# Mutating a minibinder against an antibiotic biosynthesis monooxygenase

The target is an antibiotic biosynthesis monooxygenase from Chloroflexota, or possibly one domain of it. The site consists of a β-strand and the helix beside it.

Target sequence: MAVKVIMERTVSSDNQGELAELLKELRARAIRQPGYVSGETLFSVDRPGAHLVISTWESLRDWKNWEKSPERTELVGKVEALLSEPSKVTVFATTPRAIAEGV

Starting minibinder, 92 residues: MSKNLKVEVKKSDKGIELIAKYKDEKEESAFYFYWSGDPLLVEVAYDGVSARIEFKDFDKYVKSKGYSEKISKLYKEGFEVMKKVVEEELKK

Here is the predicted structure of the unmutated complex.
Amino acid sequence: MAVKVIMERTVSSDNQGELAELLKELRARAIRQPGYVSGETLFSVDRPGAHLVISTWESLRDWKNWEKSPERTELVGKVEALLSEPSKVTVFATTPRAIAEGV
Amino acid sequence: MSKNLKVEVKKSDKGIELIAKYKDEKEESAFYFYWSGDPLLVEVAYDGVSARIEFKDFDKYVKSKGYSEKISKLYKEGFEVMKKVVEEELKK
């Protein structure tokens, strides 16, 4: 079952360049993982430094394998140090359970 | 290939990465391509949007995104270089 992972982050103004480089590396590694499907980065028009990453994975297991990997954990630790608040990560299924009821 | 499009290729134990950068007096764009060893799959990224797709699906993928004719052409030019680089690697 495919999942979407929503990651919300807010960077401190002094760290924007360093964060951008780390996020490029994080994306480059994530895009190569088993089960990766797609990703999108969006920036808030109302709150400077706030951004949203939406990634799609073939299964929850594929996301969990990446999430707990030492490779990701190391990079995320560096990313979190540059944020004004901790990242918020939420996982959603792409097929609502209620659709099974039919029309 | 467009005059202002410069292509850089990096190889490592993790695969092949290609960056196609376009710059003129008015704008800059960067198109990213990654290959991890599967002969059918390529990873592509532009403007904060990325995906793992089959090589044969690139034109359909770009069309589905609705990019301008200029951007679509530049993306395709970078993609064609990536295809050649991967084809050469697979011959080894």

The target's strand runs from V37 to T41, just after Y36, and its helix presents K24, R27, A28, I31 and R32. Every structure and outcome here is computed, and none comes from a binding experiment.

In the starting model, the binder's fifth strand and the preceding loop pair with the target's strand: binder G48, S50 and R52 form backbone hydrogen bonds with target T41, G39 and V37, respectively. Binder Y34 and E43 rest against the helix. Each mutant is made from, and compared with, the best design so far, called the reference.

## A51G

A51G is predicted to be deleterious. Binder A51, in the fifth strand, packs against target S38, whereas the glycine mutant cannot be placed on the target with confidence. Glycine removes the methyl group and loosens the backbone, which probably unsettles a strand that must stay extended to pair.

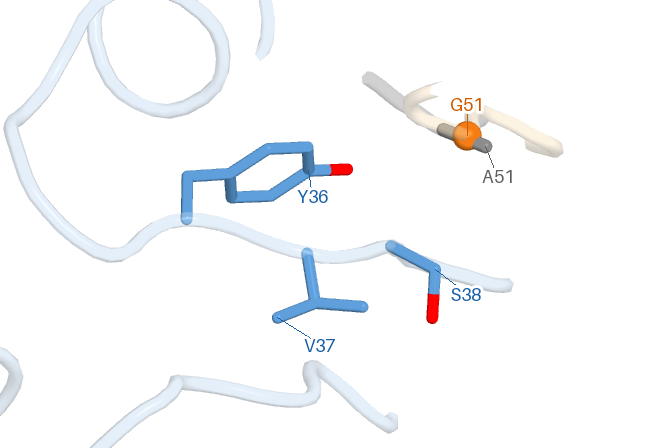
A51G beside target Y36, V37 and S38, with the old side chain in gray, the new residue in orange and the target in blue. Here and below, any dashes link polar atoms that lie close in one sampled model; the discussion ignores those that don't recur across predictions.

## R52V

The R52V mutant is inferior by the score. Besides pairing with target V37, binder R52 hydrogen-bonds to the backbone of target I31, R32 and Q33, where the helix ends. Valine suits a strand but has no side-chain donor to offer these carbonyls, which may explain why no reliable complex emerges.

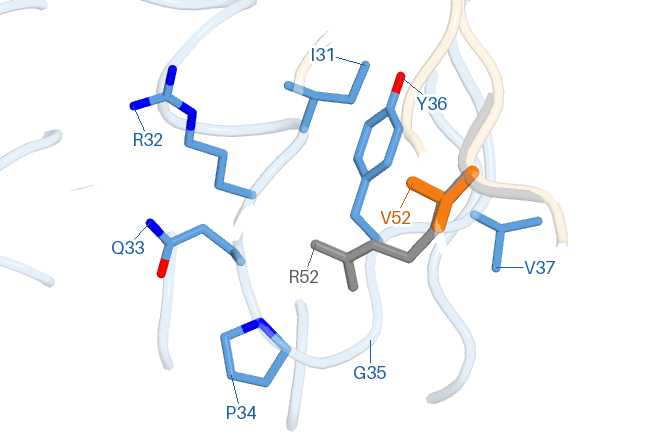
R52V overlaid on the reference pose, with target I31 through V37.

## A45F

Predicted binding is essentially unchanged by A45F. Binder A45, in the fourth strand, only grazes target R27, while phenylalanine packs against it. Binder Y32 also gains contact with target K24, but binder A51 loses its packing on target S38. There seems to be room for a ring but little reward for it, and the mutation is not kept.

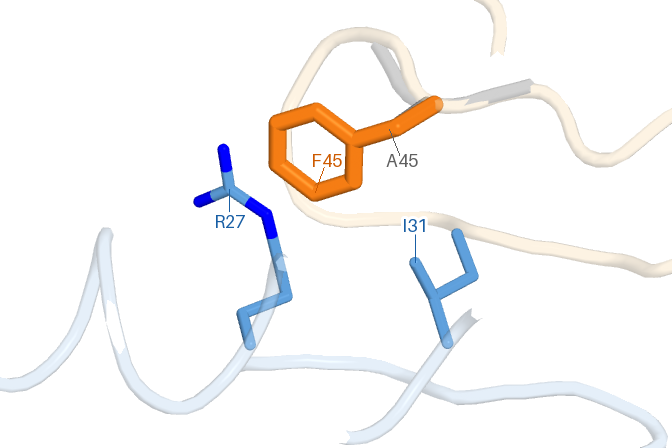
A45F with target R27 and I31.

## R52I

R52I is predicted to bind more weakly, and its position on the target is uncertain. Isoleucine is larger than valine but equally unable to replace the arginine's hydrogen bonds to the end of the target helix. Nonpolar bulk appears to be no substitute for them.

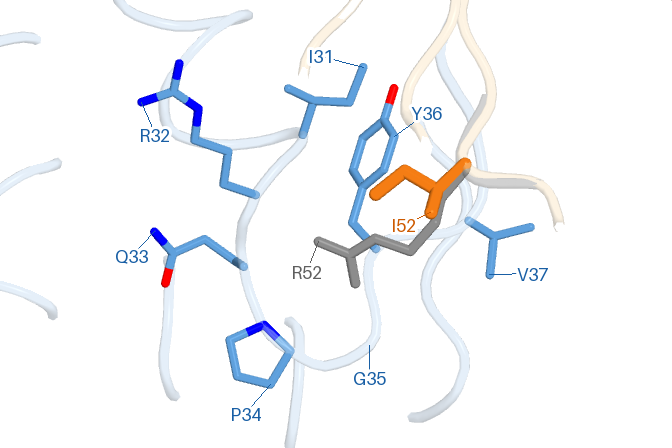
R52I superimposed on the reference pose, beside target I31 through V37.

## G48Y

G48Y is predicted to be neutral. This binder loop position keeps its backbone hydrogen bond with target T41, and the new ring lies against target R27, T41 and F43. Binder E17 and Y32 gain packing on target R32 and A28, respectively, and binder D47 gains a backbone hydrogen bond to target R27.

Meanwhile, binder Y34, V49 and A51 lose their respective contacts with target A28, E40 and S38. The gains and losses plausibly cancel, and the reference keeps its glycine.

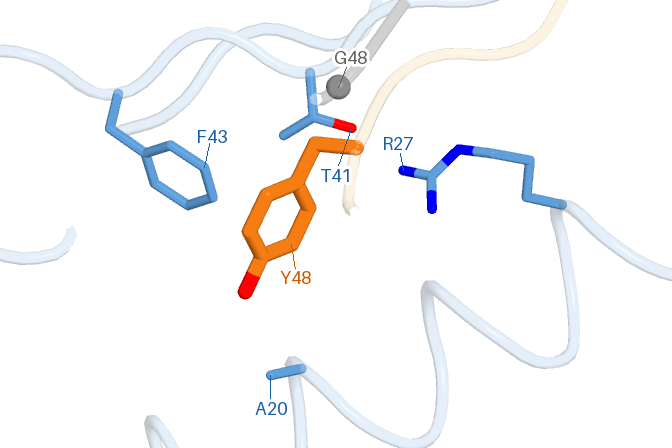
G48Y among target A20, R27, T41 and F43.

## S36R

Predicted binding is reduced by S36R. Binder S36 sits in a loop at the very edge of contact with target R32, and the mutant has no well-defined binding mode. Repulsion between arginines is conceivable, but the loop may simply need a small residue; the contacts do not settle the cause.

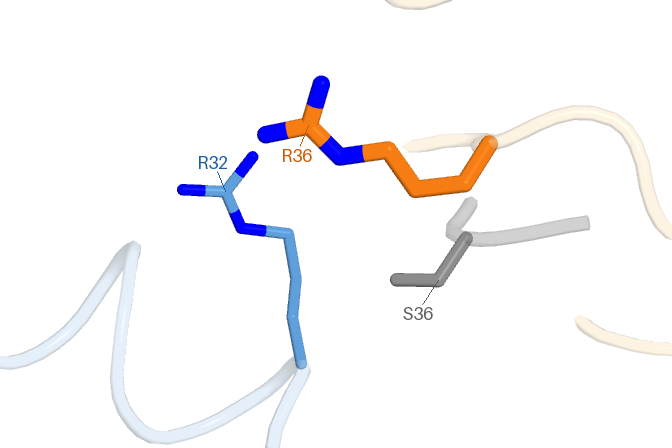
S36R near target R32.

## S50W

The S50W mutant is predicted to bind more weakly. Binder S50 lies in the middle of the paired strand, bonding to target G39 through its backbone and also hydrogen-bonding to target Y36. With tryptophan, no dependable complex is found. The hydroxyl is gone, and the large ring probably crowds the space where the chains meet.

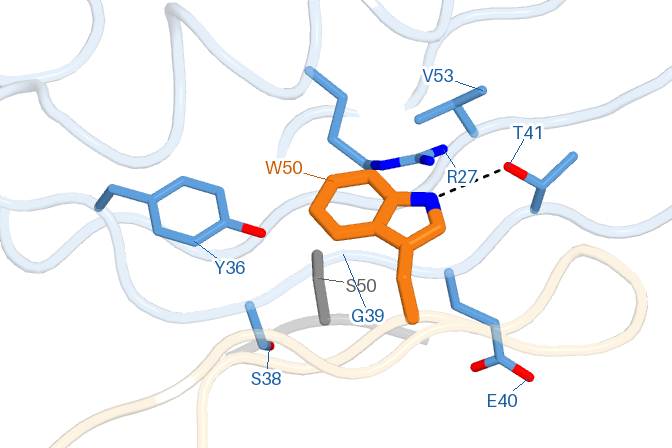
S50W with target R27, Y36, S38 through T41, and V53.

## I16M

I16M is inferior by the score. Binder I16, in the second strand, scarcely reaches target R32, yet the methionine mutant has no convincing placement. The interface contacts do not explain this, although losing a β-branched side chain might weaken the binder's own sheet.

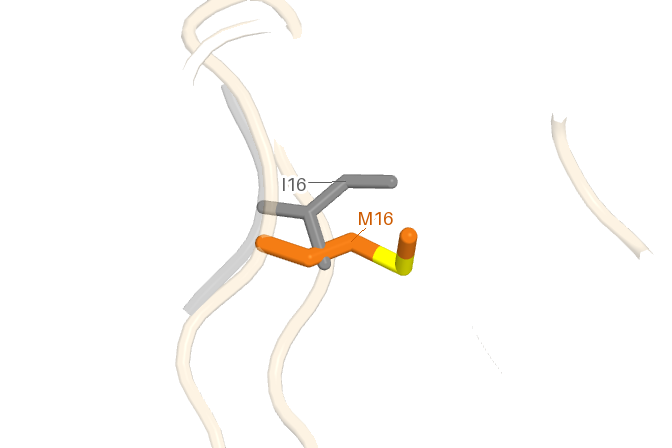
I16M, with no target residue near enough to be drawn.

## A51V

A51V reduces predicted binding. The alanine's packing against target S38 gives way to an uncertain complex, as it does with glycine. Since valine favors strands, flexibility cannot account for both results. The position seems to fit a methyl group closely, whether against the target or within the binder.

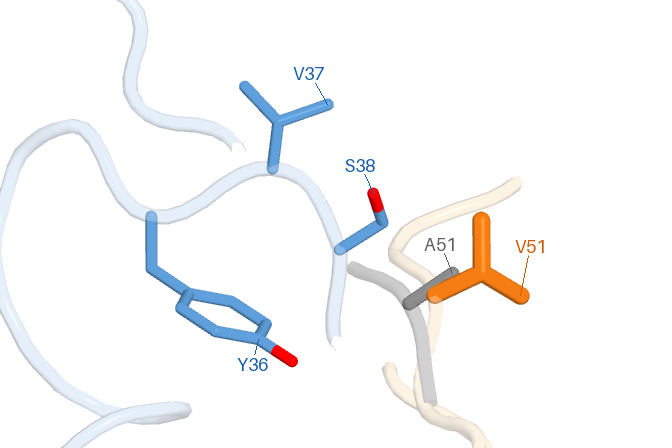
A51V beside target Y36, V37 and S38.

## S36D

S36D is predicted to be deleterious. Aspartate could in principle turn the serine's marginal contact with target R32 into a salt bridge, but the mutant docks unreliably. Both charges now fare poorly, suggesting that serine matters to the shape of the binder's loop more than charge matching does.

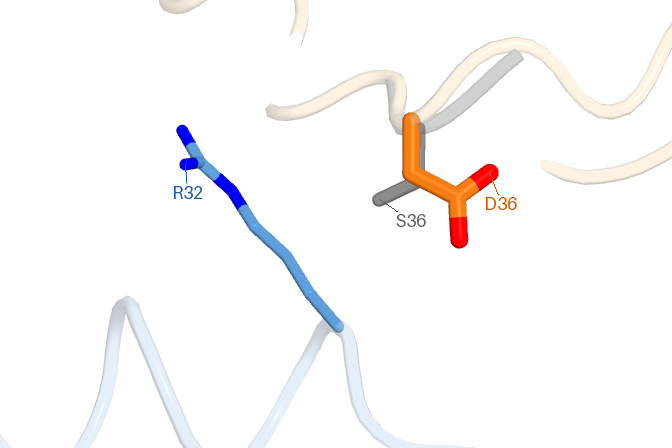
S36D overlaid on the reference pose, near target R32.

## R52E

With R52E, predicted binding is reduced and the docking becomes doubtful. Glutamate cannot donate the arginine's hydrogen bonds to the backbone of target I31, R32 and Q33, and its charge is ill suited to the carbonyl-rich end of a helix. Together with valine and isoleucine, it points to a need for a long hydrogen-bond donor.

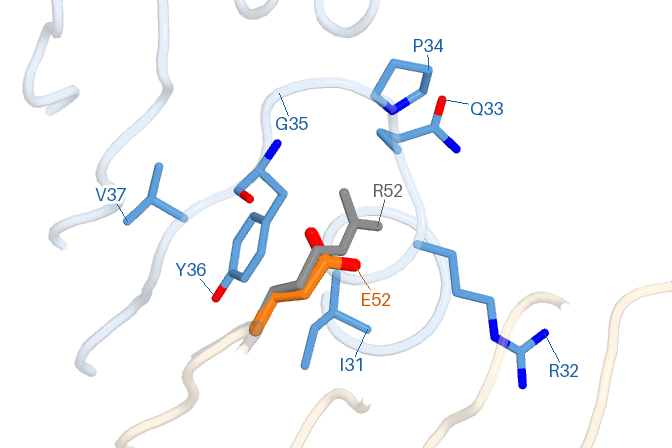
R52E laid onto the reference pose, with target I31 through V37.

## Y32D

Y32D leaves predicted binding about the same. Binder Y32, in the third strand, only brushes target K24 and R27, while aspartate forms a salt bridge with that arginine. The attraction may merely repay the cost of desolvating the charges and losing a good strand-forming residue. The starting design remains the reference.

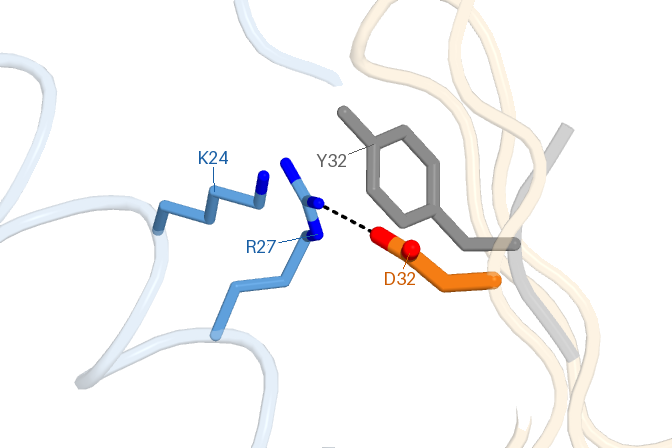
Y32D with target K24 and R27.

## A45D

The A45D mutant is predicted to bind more tightly. Where alanine hardly meets target R27, aspartate forms a salt bridge with it and also packs against target I31. Phenylalanine reaches the same arginine to no advantage, so charge probably matters more here than size. The neutral result of Y32D suggests that the placement of the charge matters too. A45D is carried forward as the new reference.

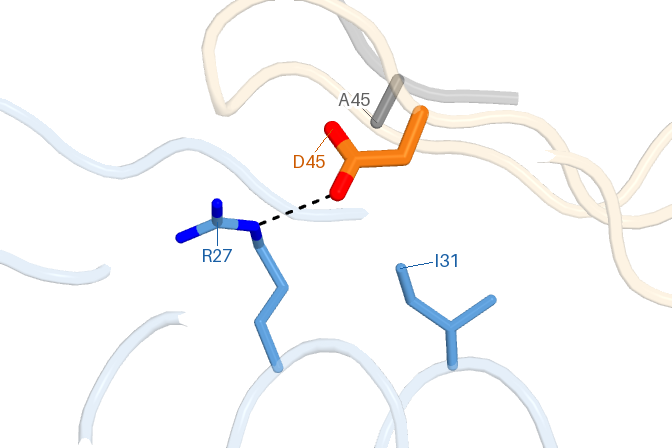
A45D with target R27 and I31.

## Y34W in the A45D background

Adding Y34W is predicted to be deleterious. Binder Y34, in the third strand, lies across target A28, I31 and R32, but the tryptophan mutant settles into no trustworthy arrangement. The broader indole may fit poorly between the binder's sheet and the target's helix.

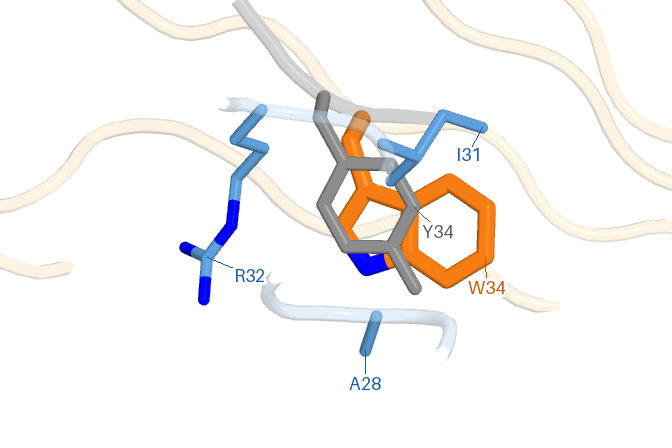
Y34W facing target A28, I31 and R32.

## A30E

Predicted binding is improved by A30E. Binder A30, in the third strand, has no stable contact with the target, whereas glutamate reaches target K24 and forms a salt bridge. This extends the charge pairing along the basic helix, a likely source of the gain.

Other contacts shift as well. Binder Y32 now packs against target I31 and hydrogen-bonds to target R32, while binder R52 gains packing on target V37 and gives up its bond to the backbone of target I31. Binder Y34 leaves target A28, and binder K14 loses a backbone hydrogen bond to target R32. A30E/A45D becomes the reference.

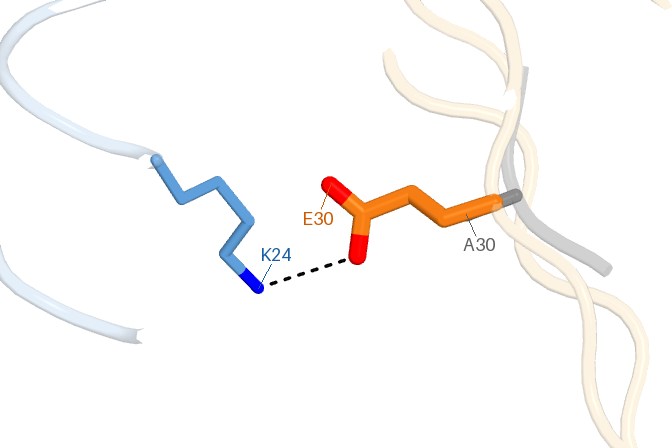
A30E with target K24.

## Y34W in the A30E/A45D background

On this reference, Y34W is predicted to bind much more weakly. The tyrosine here packs only against target R32, while tryptophan covers target A28, I31 and R32. Binder R52 also gains bonds to the backbone of target I31 and Q33.

However, binder Y32 loses both its packing on target I31 and its hydrogen bond to target R32, and binder E17 no longer packs against that arginine. The indole appears to make its contacts at the expense of more valuable ones, so a mutation must be judged together with its neighbors. Tyrosine is retained.

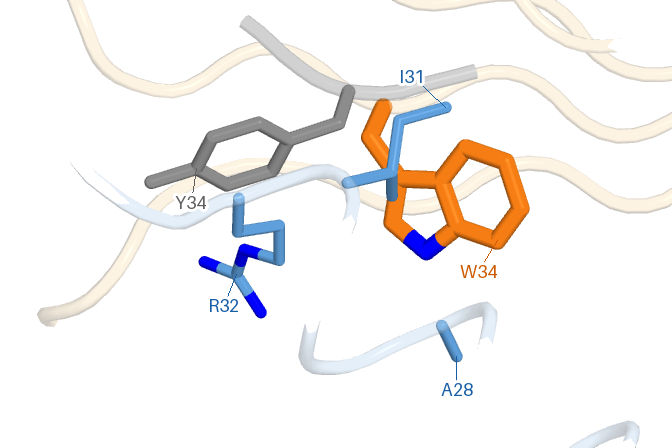
Y34W in the A30E/A45D design, with target A28, I31 and R32.

## E43L

The E43L mutant is far inferior by the score. Binder E43, in the fourth strand, packs against target I31. Leucine might seem a natural partner for isoleucine, yet no credible complex results. Its branched, wholly nonpolar side chain may fit badly in the available space.

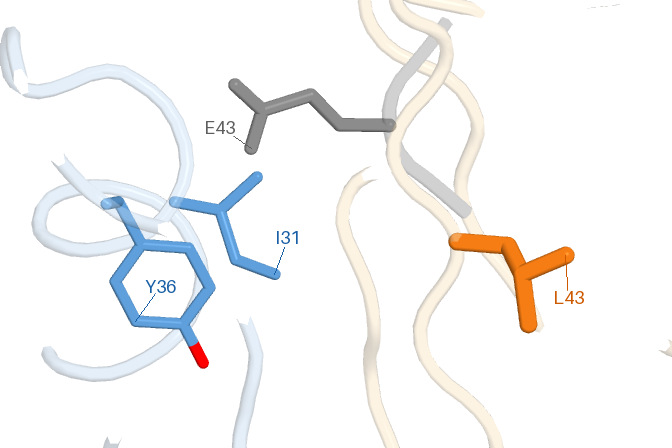
E43L superimposed on the reference pose, near target I31 and Y36.

## E43S

Predicted binding is greatly improved by E43S. Serine retains only a trace of the glutamate's contact with target I31, and binder R52 loses its packing against target E58, so the contacts alone do not explain the gain. Read alongside E43L, the result suggests that a small polar residue relieves crowding, perhaps also avoiding the burial of a charge. E43S is kept.

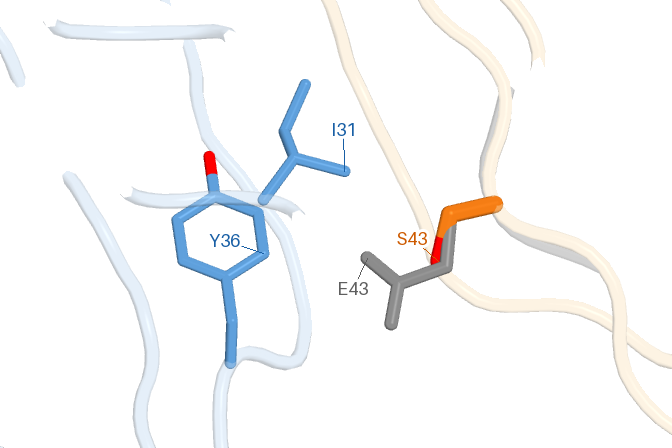
E43S near target I31 and Y36.

## A30E/E43S/A45D and what the target favors

The best design overall is A30E/E43S/A45D. It is far superior to the starting design by the score, and its interface is modelled with confidence.

Final sequence: MSKNLKVEVKKSDKGIELIAKYKDEKEESEFYFYWSGDPLLVSVDYDGVSARIEFKDFDKYVKSKGYSEKISKLYKEGFEVMKKVVEEELKK

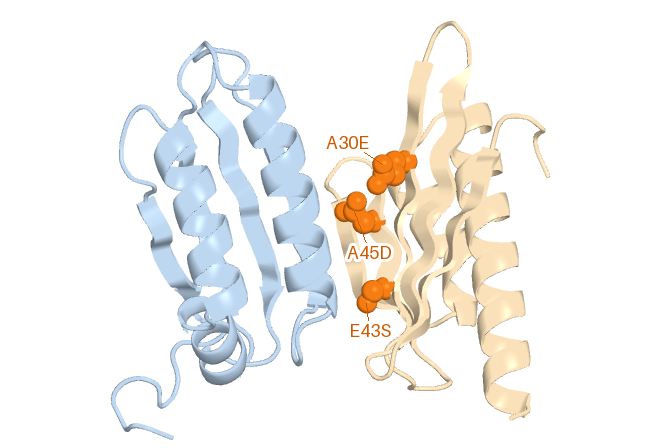
The whole final complex, with the target in pale blue, the binder in pale orange and the A30E/E43S/A45D side chains as orange spheres.

The predictions favor a binder that pairs with the target's strand, through backbone bonds from binder positions 48, 50 and 52 to target T41, G39 and V37. Binder position 48 accepts glycine or tyrosine, but the strand is more selective. It favors serine at 50, bonding to target Y36, and alanine at 51. At 52 it favors arginine, which in the final model also bonds to the backbone of target Y36 and forms a salt bridge with target E58.

Against the helix, the predictions favor well-placed acidic side chains: binder E30 pairs with target K24, and binder D45 with target R27. Binder E17, never itself mutated, pairs with target R32. Binder Y32 covers target A28 and I31 and hydrogen-bonds to target R32, against which binder Y34 packs. Binder position 43 does best with a small, polar serine.

The changes to avoid in the binder, according to these models, are tryptophan at 34 or 50, leucine at 43, glycine or valine at 51, and aliphatic or acidic replacements for R52. Binder I16 and S36 are also best left alone, despite their slight contact with the target. None of the mutants that add hydrophobic bulk improves predicted binding; the models favor preserving the paired strand, matching the helix's charges and leaving room beside target I31.